The target is an anti-sigma factor antagonist from Planctomycetales.

Target sequence: MSQKNRDVLVVYVNEPKLLDERVIGETAEELLKLVERAEKRMLLVNFQHVRFMSSAMLGKLVSLYKNCQKQKVNLKFSNVQKEIAEIFKITGMDKIFKIYGDENQALLAFEKDGWGI

Starting antibody Fv, numbered sequentially along each chain: VH: EVQLQESGPSLVKPSQTLSLTCSVTGDSITRFAWSWIRKFPGNKLEYMGYISYSGRTYYHPSLKSRISITRDTSKNQYYLQLNSVTTEDTATYYCARGEPMYWGQGTSVTVSS VL: DIVLTQSPATLSVTPGDSVSLSCRASQSIDNQLHWYQQKSHESPRLLIKYANQLMSGIPSRFSGSGSGTDFTLSINSVETEDFGMYFCQQTYGRIDTFGGGTKLEIK

Co-folded model of the target and the binder:
């Protein structure tokens, strides 16, 4: 995973297939560590490189969301591919997660709502 | 719990400057974006502009020549200044936090001779 | 400048009717459309955020749907407390805009 923006901690998930239990666990663990590193309490997870995601990974993302709420970190997702976005819709995750079409839209949203959760 | 309270004059004469204060408790104004919205007679809403968490300001194009939004972080307040008002500026003015918005109570302003 | 067009302007109904309110955007705004209720002399009340996310404390008879340019607020079995103005708002652009509103009134 890599970073780009000083005020908003932007994280790129570089694993194209979040299907294997080991890969899912390692990815989720690293994301949770990055919550503490979001010094301005603004975290963007960009999924542009992710093509497949299992229900197990969705569970990890819910845990990430709950952890961000507890630590008052504003969590946003961006660049979720169509197939994954449909899974979010079917499971109701689109009603929980703040998801934006691209990174620029997510960054604009942070500008307008800041660190607030 | 965040609370927003508008304050300022309820009557302003044409050509004068309208100045409003939004007092914020429960949150730091440096953590969010803060906006001004107005509702005209006839129930039309207009988003006037905002000051971002970083202090940058963005205004509705129709108001750009006469609007100013500022803040005082030590008082946890932010302000609207609208120059050269006319009777068409008669409205209820709201301050609001972030998006989706958490609104203040609103303050009615009449522009009249 | 993103224009939101709400229709109808006025909707006269009897309590118990089910209704749908339309908001159409002049360009795609993804899901960045929010619905407010405003009663006389009150501040706007957020009902639904991001097209379909019902706010805590809002009755389940309210729902939202749509994406892109066409959005709908539905009220299943209108109650007397539901009469008032309804506005849509977009947050896709840097400067928000509101629709012109739909007045929900008793027939």
């Amino acid at each position: 995973m890599s970073q780009k923006n000083r005020d908003v901690l932007v994280v790129y998930v570089n694993e194209p297939k979040l299907l294997d239990e080991r890969v899912i666990g390692e990815t989720a663990e690293e994301l949770l560590k990055l919550v503490e590193r979001a010094e301005k309490r603004m975290l963007l997870v960009n999924f542009q490189h992710v093509r497949f995601m299992s229900s197990a990974m969705l569970g990890k993302l819910v845990s990430l969301y709950k952890n961000c709420q507890k630590q008052k970190v504003n969590l946003k997702f961006s660049n979720v591919q169509k197939e994954i976005a449909e899974i979010f819709k079917i499971t109701g995750m689109d009603k929980i997660f703040k998801i934006y079409g691209d990174e620029n839209q997510a960054l604009l949203a942070f500008e307008k709502d800041g660190w607030g959760i | 719990e965040v609370q927003l309270q508008e304050s300022g004059p309820s009557l302003v004469k044409p050509s004068q400057t309208l100045s409003l204060t939004c007092s914020v408790t429960g949150d730091s104004i440096t953590r969010f974006a803060w906006s001004w919205i107005r509702k005209f007679p006839g129930n039309k809403l207009e988003y006037m502009g905002y000051i971002s968490y970083s202090g940058r300001t963005y205004y509705h194009p129709s108001l750009k020549s006469r609007i100013s939004i500022t803040r005082d972080t030590s008082k946890n307040q932010y302000y609207l200044q609208l120059n050269s008002v006319t009777t068409e500026d008669t409205a209820t003015y709201y301050c609001a936090r972030g998006e989706p918005m958490y609104w203040g109570q609103g303050t009615s302003v009449t522009v009249s001779s | 400048d993103i224009v939101l067009t709400q229709s109808p302007a006025t909707l006269s109904v009897t309590p118990g009717d089910s209704v749908s309110l339309s908001c159409r955007a002049s360009q795609s705004i993804d899901n960045q459309l929010h619905w407010y209720q405003q009663k006389s002399h009150e501040s706007p009340r957020l009902l639904i955020k991001y097209a379909n996310q019902l706010m805590s404390g809002i009755p389940s008879r309210f729902s939202g749907s749509g994406s892109g340019t066409d959005f709908t607020l539905s009220i299943n079995s209108v109650e007397t407390e539901d009469f008032g103005m309804y506005f849509c708002q977009q947050t896709y652009g840097r400067i928000d805009t509101f629709g012109g509103g739909t007045k929900l009134e008793i027939k």

All structures and binding outcomes here are computer predictions rather than measurements.

## Variant 1

Compared with the starting baseline, heavy-chain Y50E/Y53K is predicted to bind far worse. Both tyrosines lie in CDR-H2: Tyr50 rests against target Lys112, while Tyr53 hydrogen-bonds to target Asp7 and touches Met42, Glu111 and Gly114. The variant yields no reliable pose, so blaming the exchange of broad rings for flexible, charged side chains is only an inference.

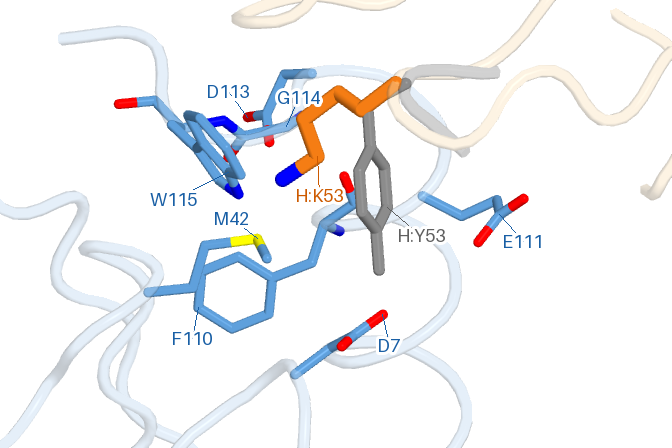
Heavy-chain Y53K laid onto the baseline pose near target Asp7, Met42 and Glu111, with the old side chain gray, the new one orange and target residues blue. Throughout, dashed lines are the polar contacts of just the one model drawn; the text goes by what most predictions agree on, which may be fewer bonds.

## Variant 2

The predicted outcome of heavy-chain Y53Q with light-chain Y92W is a loss of binding. Heavy-chain Gln53 still reaches target Met42 but gives up the Asp7 hydrogen bond and the other ring contacts. Light-chain Trp92, in CDR-L3, meets target Gln105 just as tyrosine does, making the heavy-chain replacement the likelier cause.

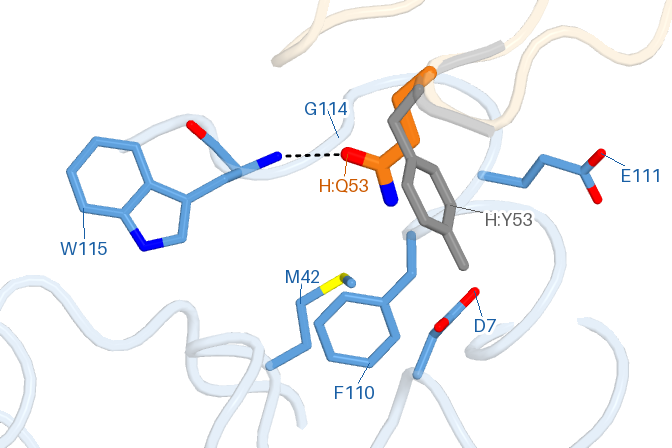
Heavy-chain Y53Q with target Asp7, Met42, Glu111 and Gly114.

## Variant 3

Our calculations indicate that heavy-chain Y50I/S54A with light-chain Q32L disfavors complex formation. Heavy-chain Ile50 preserves contact with target Lys112, and position 54 stays unengaged. In CDR-L1, Leu32 still lies against target Tyr100 but lacks the amide that hydrogen-bonds to target Gln105, a plausible cost. Light-chain Arg94 also loses touch with target Leu108.

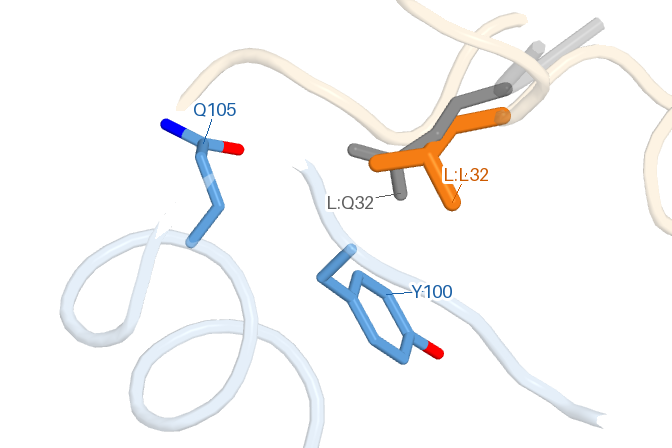
Light-chain Q32L with target Tyr100 and Gln105.

## Variant 4

For heavy-chain A33Y/Y50K with light-chain N52H, the model gives severely impaired binding. In the baseline, heavy-chain Ala33 (CDR-H1) and Tyr50 both touch target Lys112, and light-chain Asn52 (CDR-L2) touches target Lys95. No dependable pose emerges, though added bulk and positive charge beside Lys112 could cause crowding and repulsion.

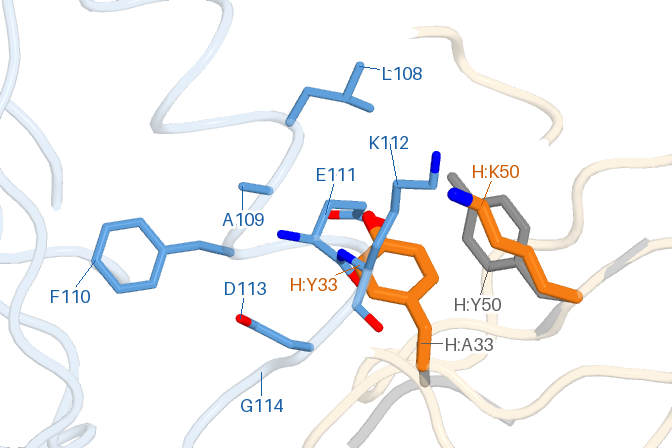
Heavy-chain A33Y/Y50K laid onto the baseline pose around target Glu111, Lys112 and Asp113.

## Variant 5

Against the baseline, heavy-chain S54R with light-chain G93T is predicted to bind better. Heavy-chain Ser54 has no steady partner, whereas the longer arginine hydrogen-bonds to target Asn5. Light-chain Thr93 keeps glycine's backbone hydrogen bond to target Lys112. Light-chain Tyr50 also settles against target Tyr100, and light-chain Gln53 bonds to the backbone of target Phe97. Neither replacement can be credited alone, and both enter the new baseline.

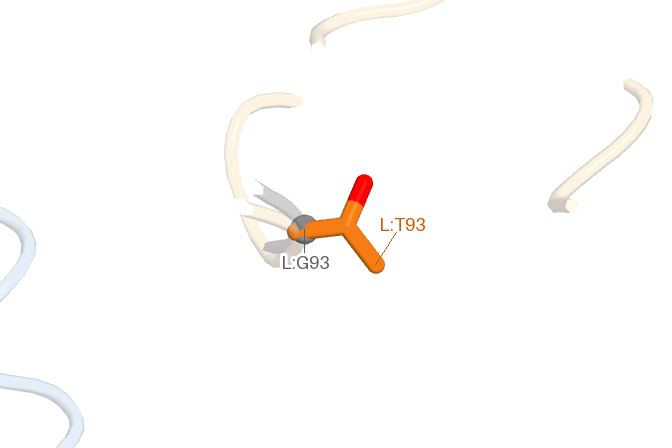
Light-chain G93T, with no target residue near enough to be drawn.

## Variant 6

The computed outcome of light-chain Q32M/T93S is a loss of binding. Met32 touches target Tyr100 and Gln105 but, like leucine, forfeits the hydrogen bond. Ser93 only grazes target Leu108 and Lys112, losing the backbone bond to the latter. Since glycine also makes that bond, a simple need for threonine's methyl group cannot explain its loss.

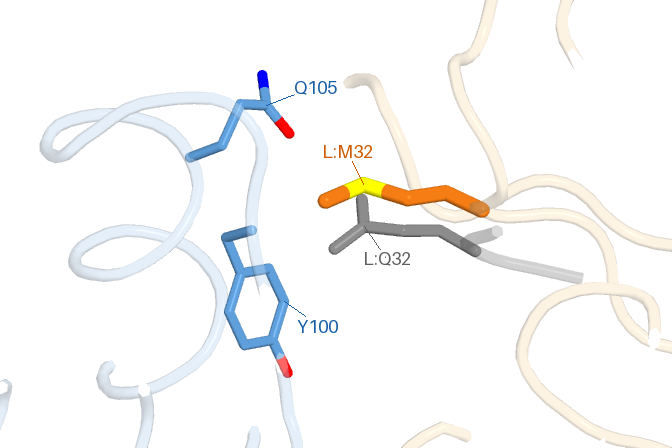
Light-chain Q32M with target Tyr100 and Gln105.

## Variant 7

Calculations indicate that heavy-chain R31Q/Y58I with light-chain N52Q disfavors the complex. Heavy-chain Gln31 removes a like charge near target Arg41 and keeps the backbone bond to target Trp115, but no longer leans on that residue. Heavy-chain Ile58 lacks the hydroxyl to hydrogen-bond with target Glu111. These losses apparently outweigh new bonds from light-chain Gln52 to target Asp94 and from heavy-chain Tyr50 to Glu111.

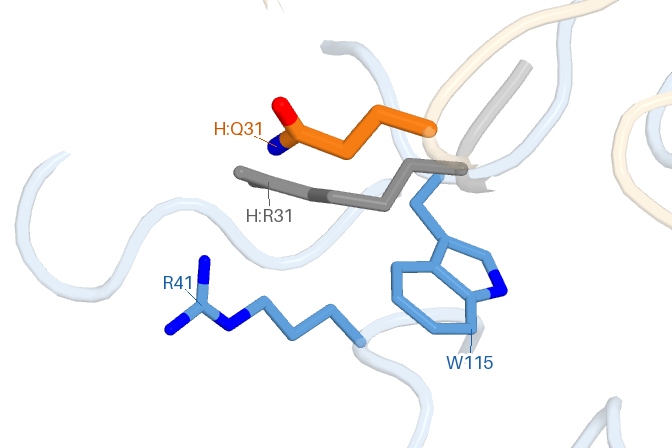
Heavy-chain R31Q with target Arg41 and Trp115.

## Variant 8

The model reports greatly impaired binding for heavy-chain A33N with light-chain N52Q. Heavy-chain Asn33 keeps contact with target Lys112 and adds a hydrogen bond to the Glu111 backbone, while light-chain Gln52 merely brushes target Lys95. However, heavy-chain Tyr50 leaves Lys112, heavy-chain Tyr53 leaves target Met42, and light-chain Tyr50 loses its bond to target Tyr100. A residue larger than alanine may unsettle the surrounding fit.

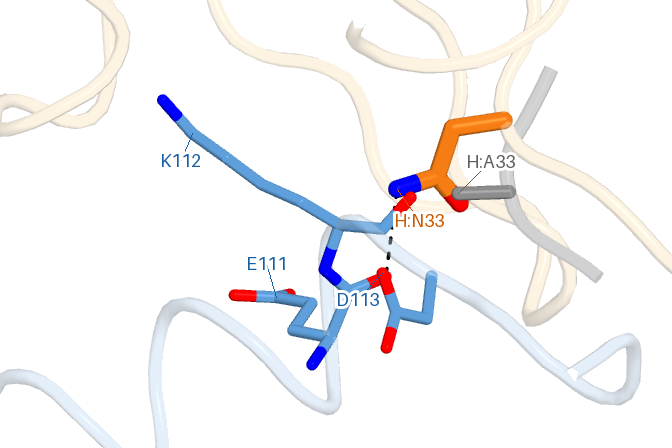
Heavy-chain A33N with target Glu111, Lys112 and Asp113.

## Variant 9

Relative to the baseline, heavy-chain R97E/G98R is predicted to bind worse. In CDR-H3, Glu97 loses arginine's faint contact with target Ile117, and Arg98 puts a positive charge against target Lys112, which glycine only skims. Heavy-chain Glu99 loses its salt bridge to that lysine and now lies near the like-charged target Asp113. Mismatched charges are a reasonable explanation.

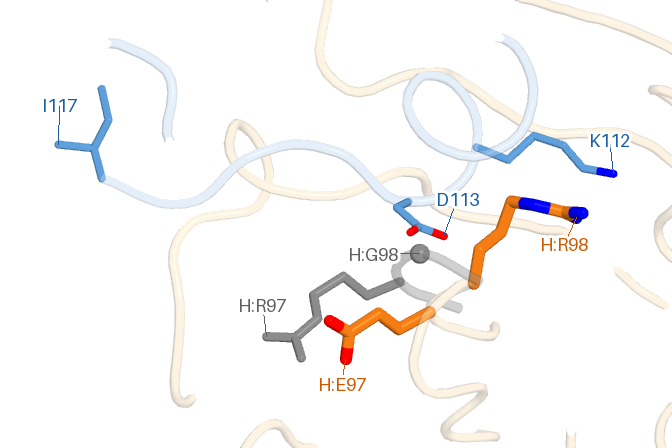
Heavy-chain R97E/G98R with target Lys112, Asp113 and Ile117.

## Variant 10

The expected outcome of heavy-chain W34S/M101E with light-chain K49S is a gain in binding. These positions, in CDR-H1, CDR-H3 and the light-chain framework respectively, make no steady target contact before or after. Elsewhere, heavy-chain Tyr50 gains a hydrogen bond to target Glu111, and light-chain Gln53 gains one to target Lys98. The effect seems indirect, perhaps through loop positioning or reduced positive charge. All three replacements join the baseline.

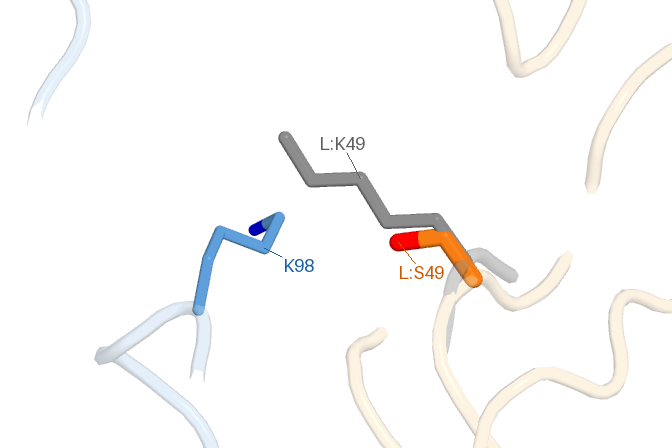
Light-chain K49S with target Lys98.

## Variant 11

Our calculations indicate that heavy-chain I29V/P100Q favors complex formation. Neither position, in CDR-H1 and CDR-H3, engages the target steadily with either side chain. Heavy-chain Tyr58 gains contact with target Glu111, and heavy-chain Arg54 no longer sits near the like-charged target Arg6. These shifts only partly explain the result. The pair is carried forward.

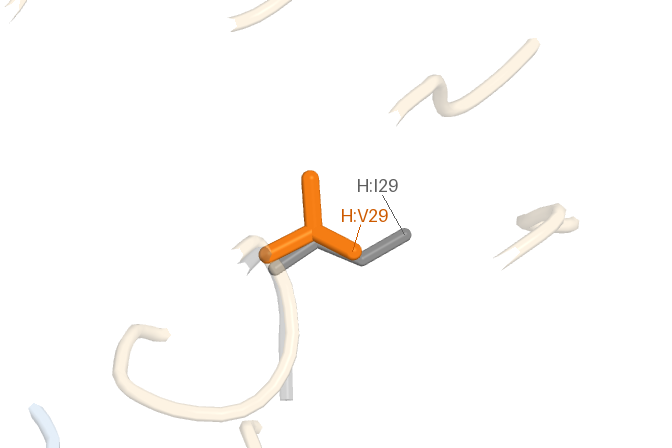
Heavy-chain I29V, with no target residue within drawing range.

## Variant 12

For heavy-chain R31S/A33G, the model returns impaired binding. Ser31 keeps its backbone bond and contact with target Trp115 but loses arginine's side-chain bond to that backbone. Gly33 gives up alanine's close contact with target Lys112 and its backbone bond to target Asp113. Heavy-chain Ser52 and Arg54 take over the bonds to target Glu111 from Tyr50 and Tyr58, apparently without making up the loss.

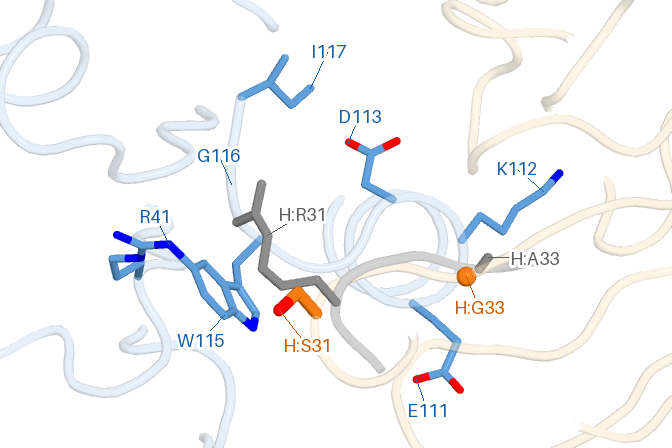
Heavy-chain R31S/A33G with target Arg41, Lys112, Asp113 and Trp115.

## Variant 13

Set against the baseline, heavy-chain Y53L with light-chain Y50V/R94V is predicted to bind far worse. Heavy-chain Leu53 retains target Met42 and Gly114 but loses Asp7 and Trp115. Light-chain Val50 touches target Lys98 but abandons Tyr100. Light-chain Val94 keeps the backbone bond to target Lys112 while losing Leu108 and a salt bridge to Glu111. Each replacement sacrifices both reach and a polar group, so the cost may be shared.

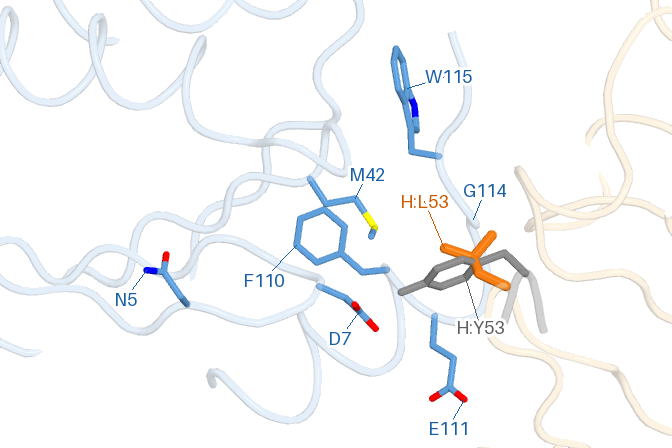
Heavy-chain Y53L with target Asp7, Met42, Gly114 and Trp115.

## Variant 14

The predicted outcome of heavy-chain E99G with light-chain Q32E is no real change in binding. Heavy-chain Glu99 by now rests against target Asp113 rather than bridging to Lys112, so glycine may sacrifice little. Light-chain Glu32 has glutamine's shape and can accept hydrogen bonds, and it preserves both the target Tyr100 contact and the Gln105 bond. The baseline is unchanged.

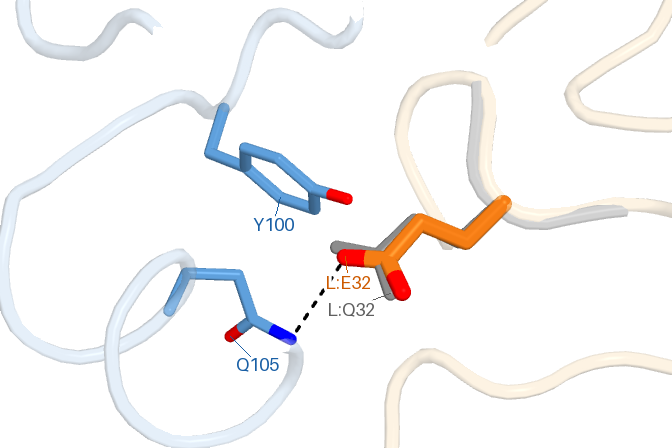
Light-chain Q32E with target Tyr100 and Gln105.

## Variant 15

Calculations indicate that heavy-chain Y53H/E99R disfavors the complex. Arg99 forms a salt bridge with target Asp113, but His53 makes only glancing contact with target Asp7, Met42 and Glu111. Heavy-chain Thr30 and Tyr58 also lose their bonds to target Trp115 and Glu111, respectively. Histidine's smaller ring probably lacks the reach of tyrosine and its hydroxyl.

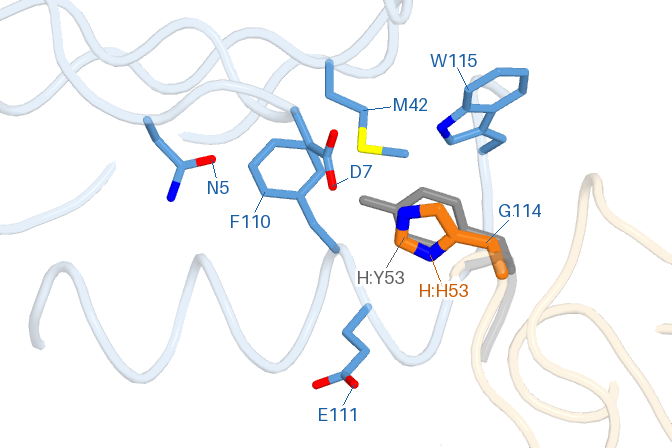
Heavy-chain Y53H with target Asp7, Met42, Glu111 and Trp115.

## What the predictions favor

The best design is variant 11, carrying heavy-chain I29V/W34S/S54R/P100Q/M101E and light-chain K49S/G93T. It has a confidently modelled interface and is predicted to bind far better than the start.

Final sequence: VH: EVQLQESGPSLVKPSQTLSLTCSVTGDSVTRFASSWIRKFPGNKLEYMGYISYRGRTYYHPSLKSRISITRDTSKNQYYLQLNSVTTEDTATYYCARGEQEYWGQGTSVTVSS VL: DIVLTQSPATLSVTPGDSVSLSCRASQSIDNQLHWYQQKSHESPRLLISYANQLMSGIPSRFSGSGSGTDFTLSINSVETEDFGMYFCQQTYTRIDTFGGGTKLEIK

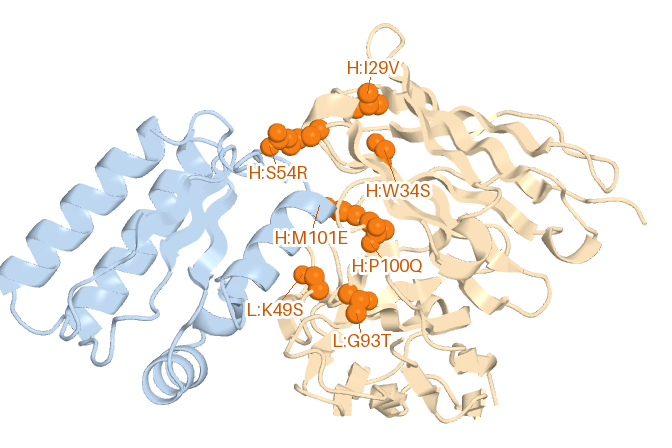
The final complex, with the target pale blue, the binder pale orange and side chains that differ from the start as orange spheres.

The predictions favor a binder that surrounds target Lys112, at the end of a helix. Light-chain Asp96 supplies the countercharge, light-chain positions 91, 93 and 94 offer backbone hydrogen bonds, and heavy-chain Ala33 and Tyr50 flank it. Neighboring target Glu111 suits hydroxyls from heavy-chain Tyr50 and Tyr58 and the positive charge of light-chain Arg94.

On one side, the model favors heavy-chain Tyr53, with its ring against target Met42 and Trp115 and its hydroxyl at Asp7. Heavy-chain Arg54 adds a salt bridge to Asp7, and heavy-chain Arg31 holds Trp115. On the other side, target Tyr100 suits light-chain Tyr50, target Gln105 suits glutamine or glutamate at light-chain 32, and light-chain Asn52 and Gln53 provide amides for target Asp94 and the Phe97 backbone.

Because the replacements come in groups, individual preferences remain inferences. The predictions argue against replacing the contacting tyrosines at heavy-chain 50, 53 and 58 or light-chain 50, resizing heavy-chain Ala33, making light-chain 32 nonpolar, or crowding target Lys112 with positive charge. They favor keeping these contacts while varying the positions around them.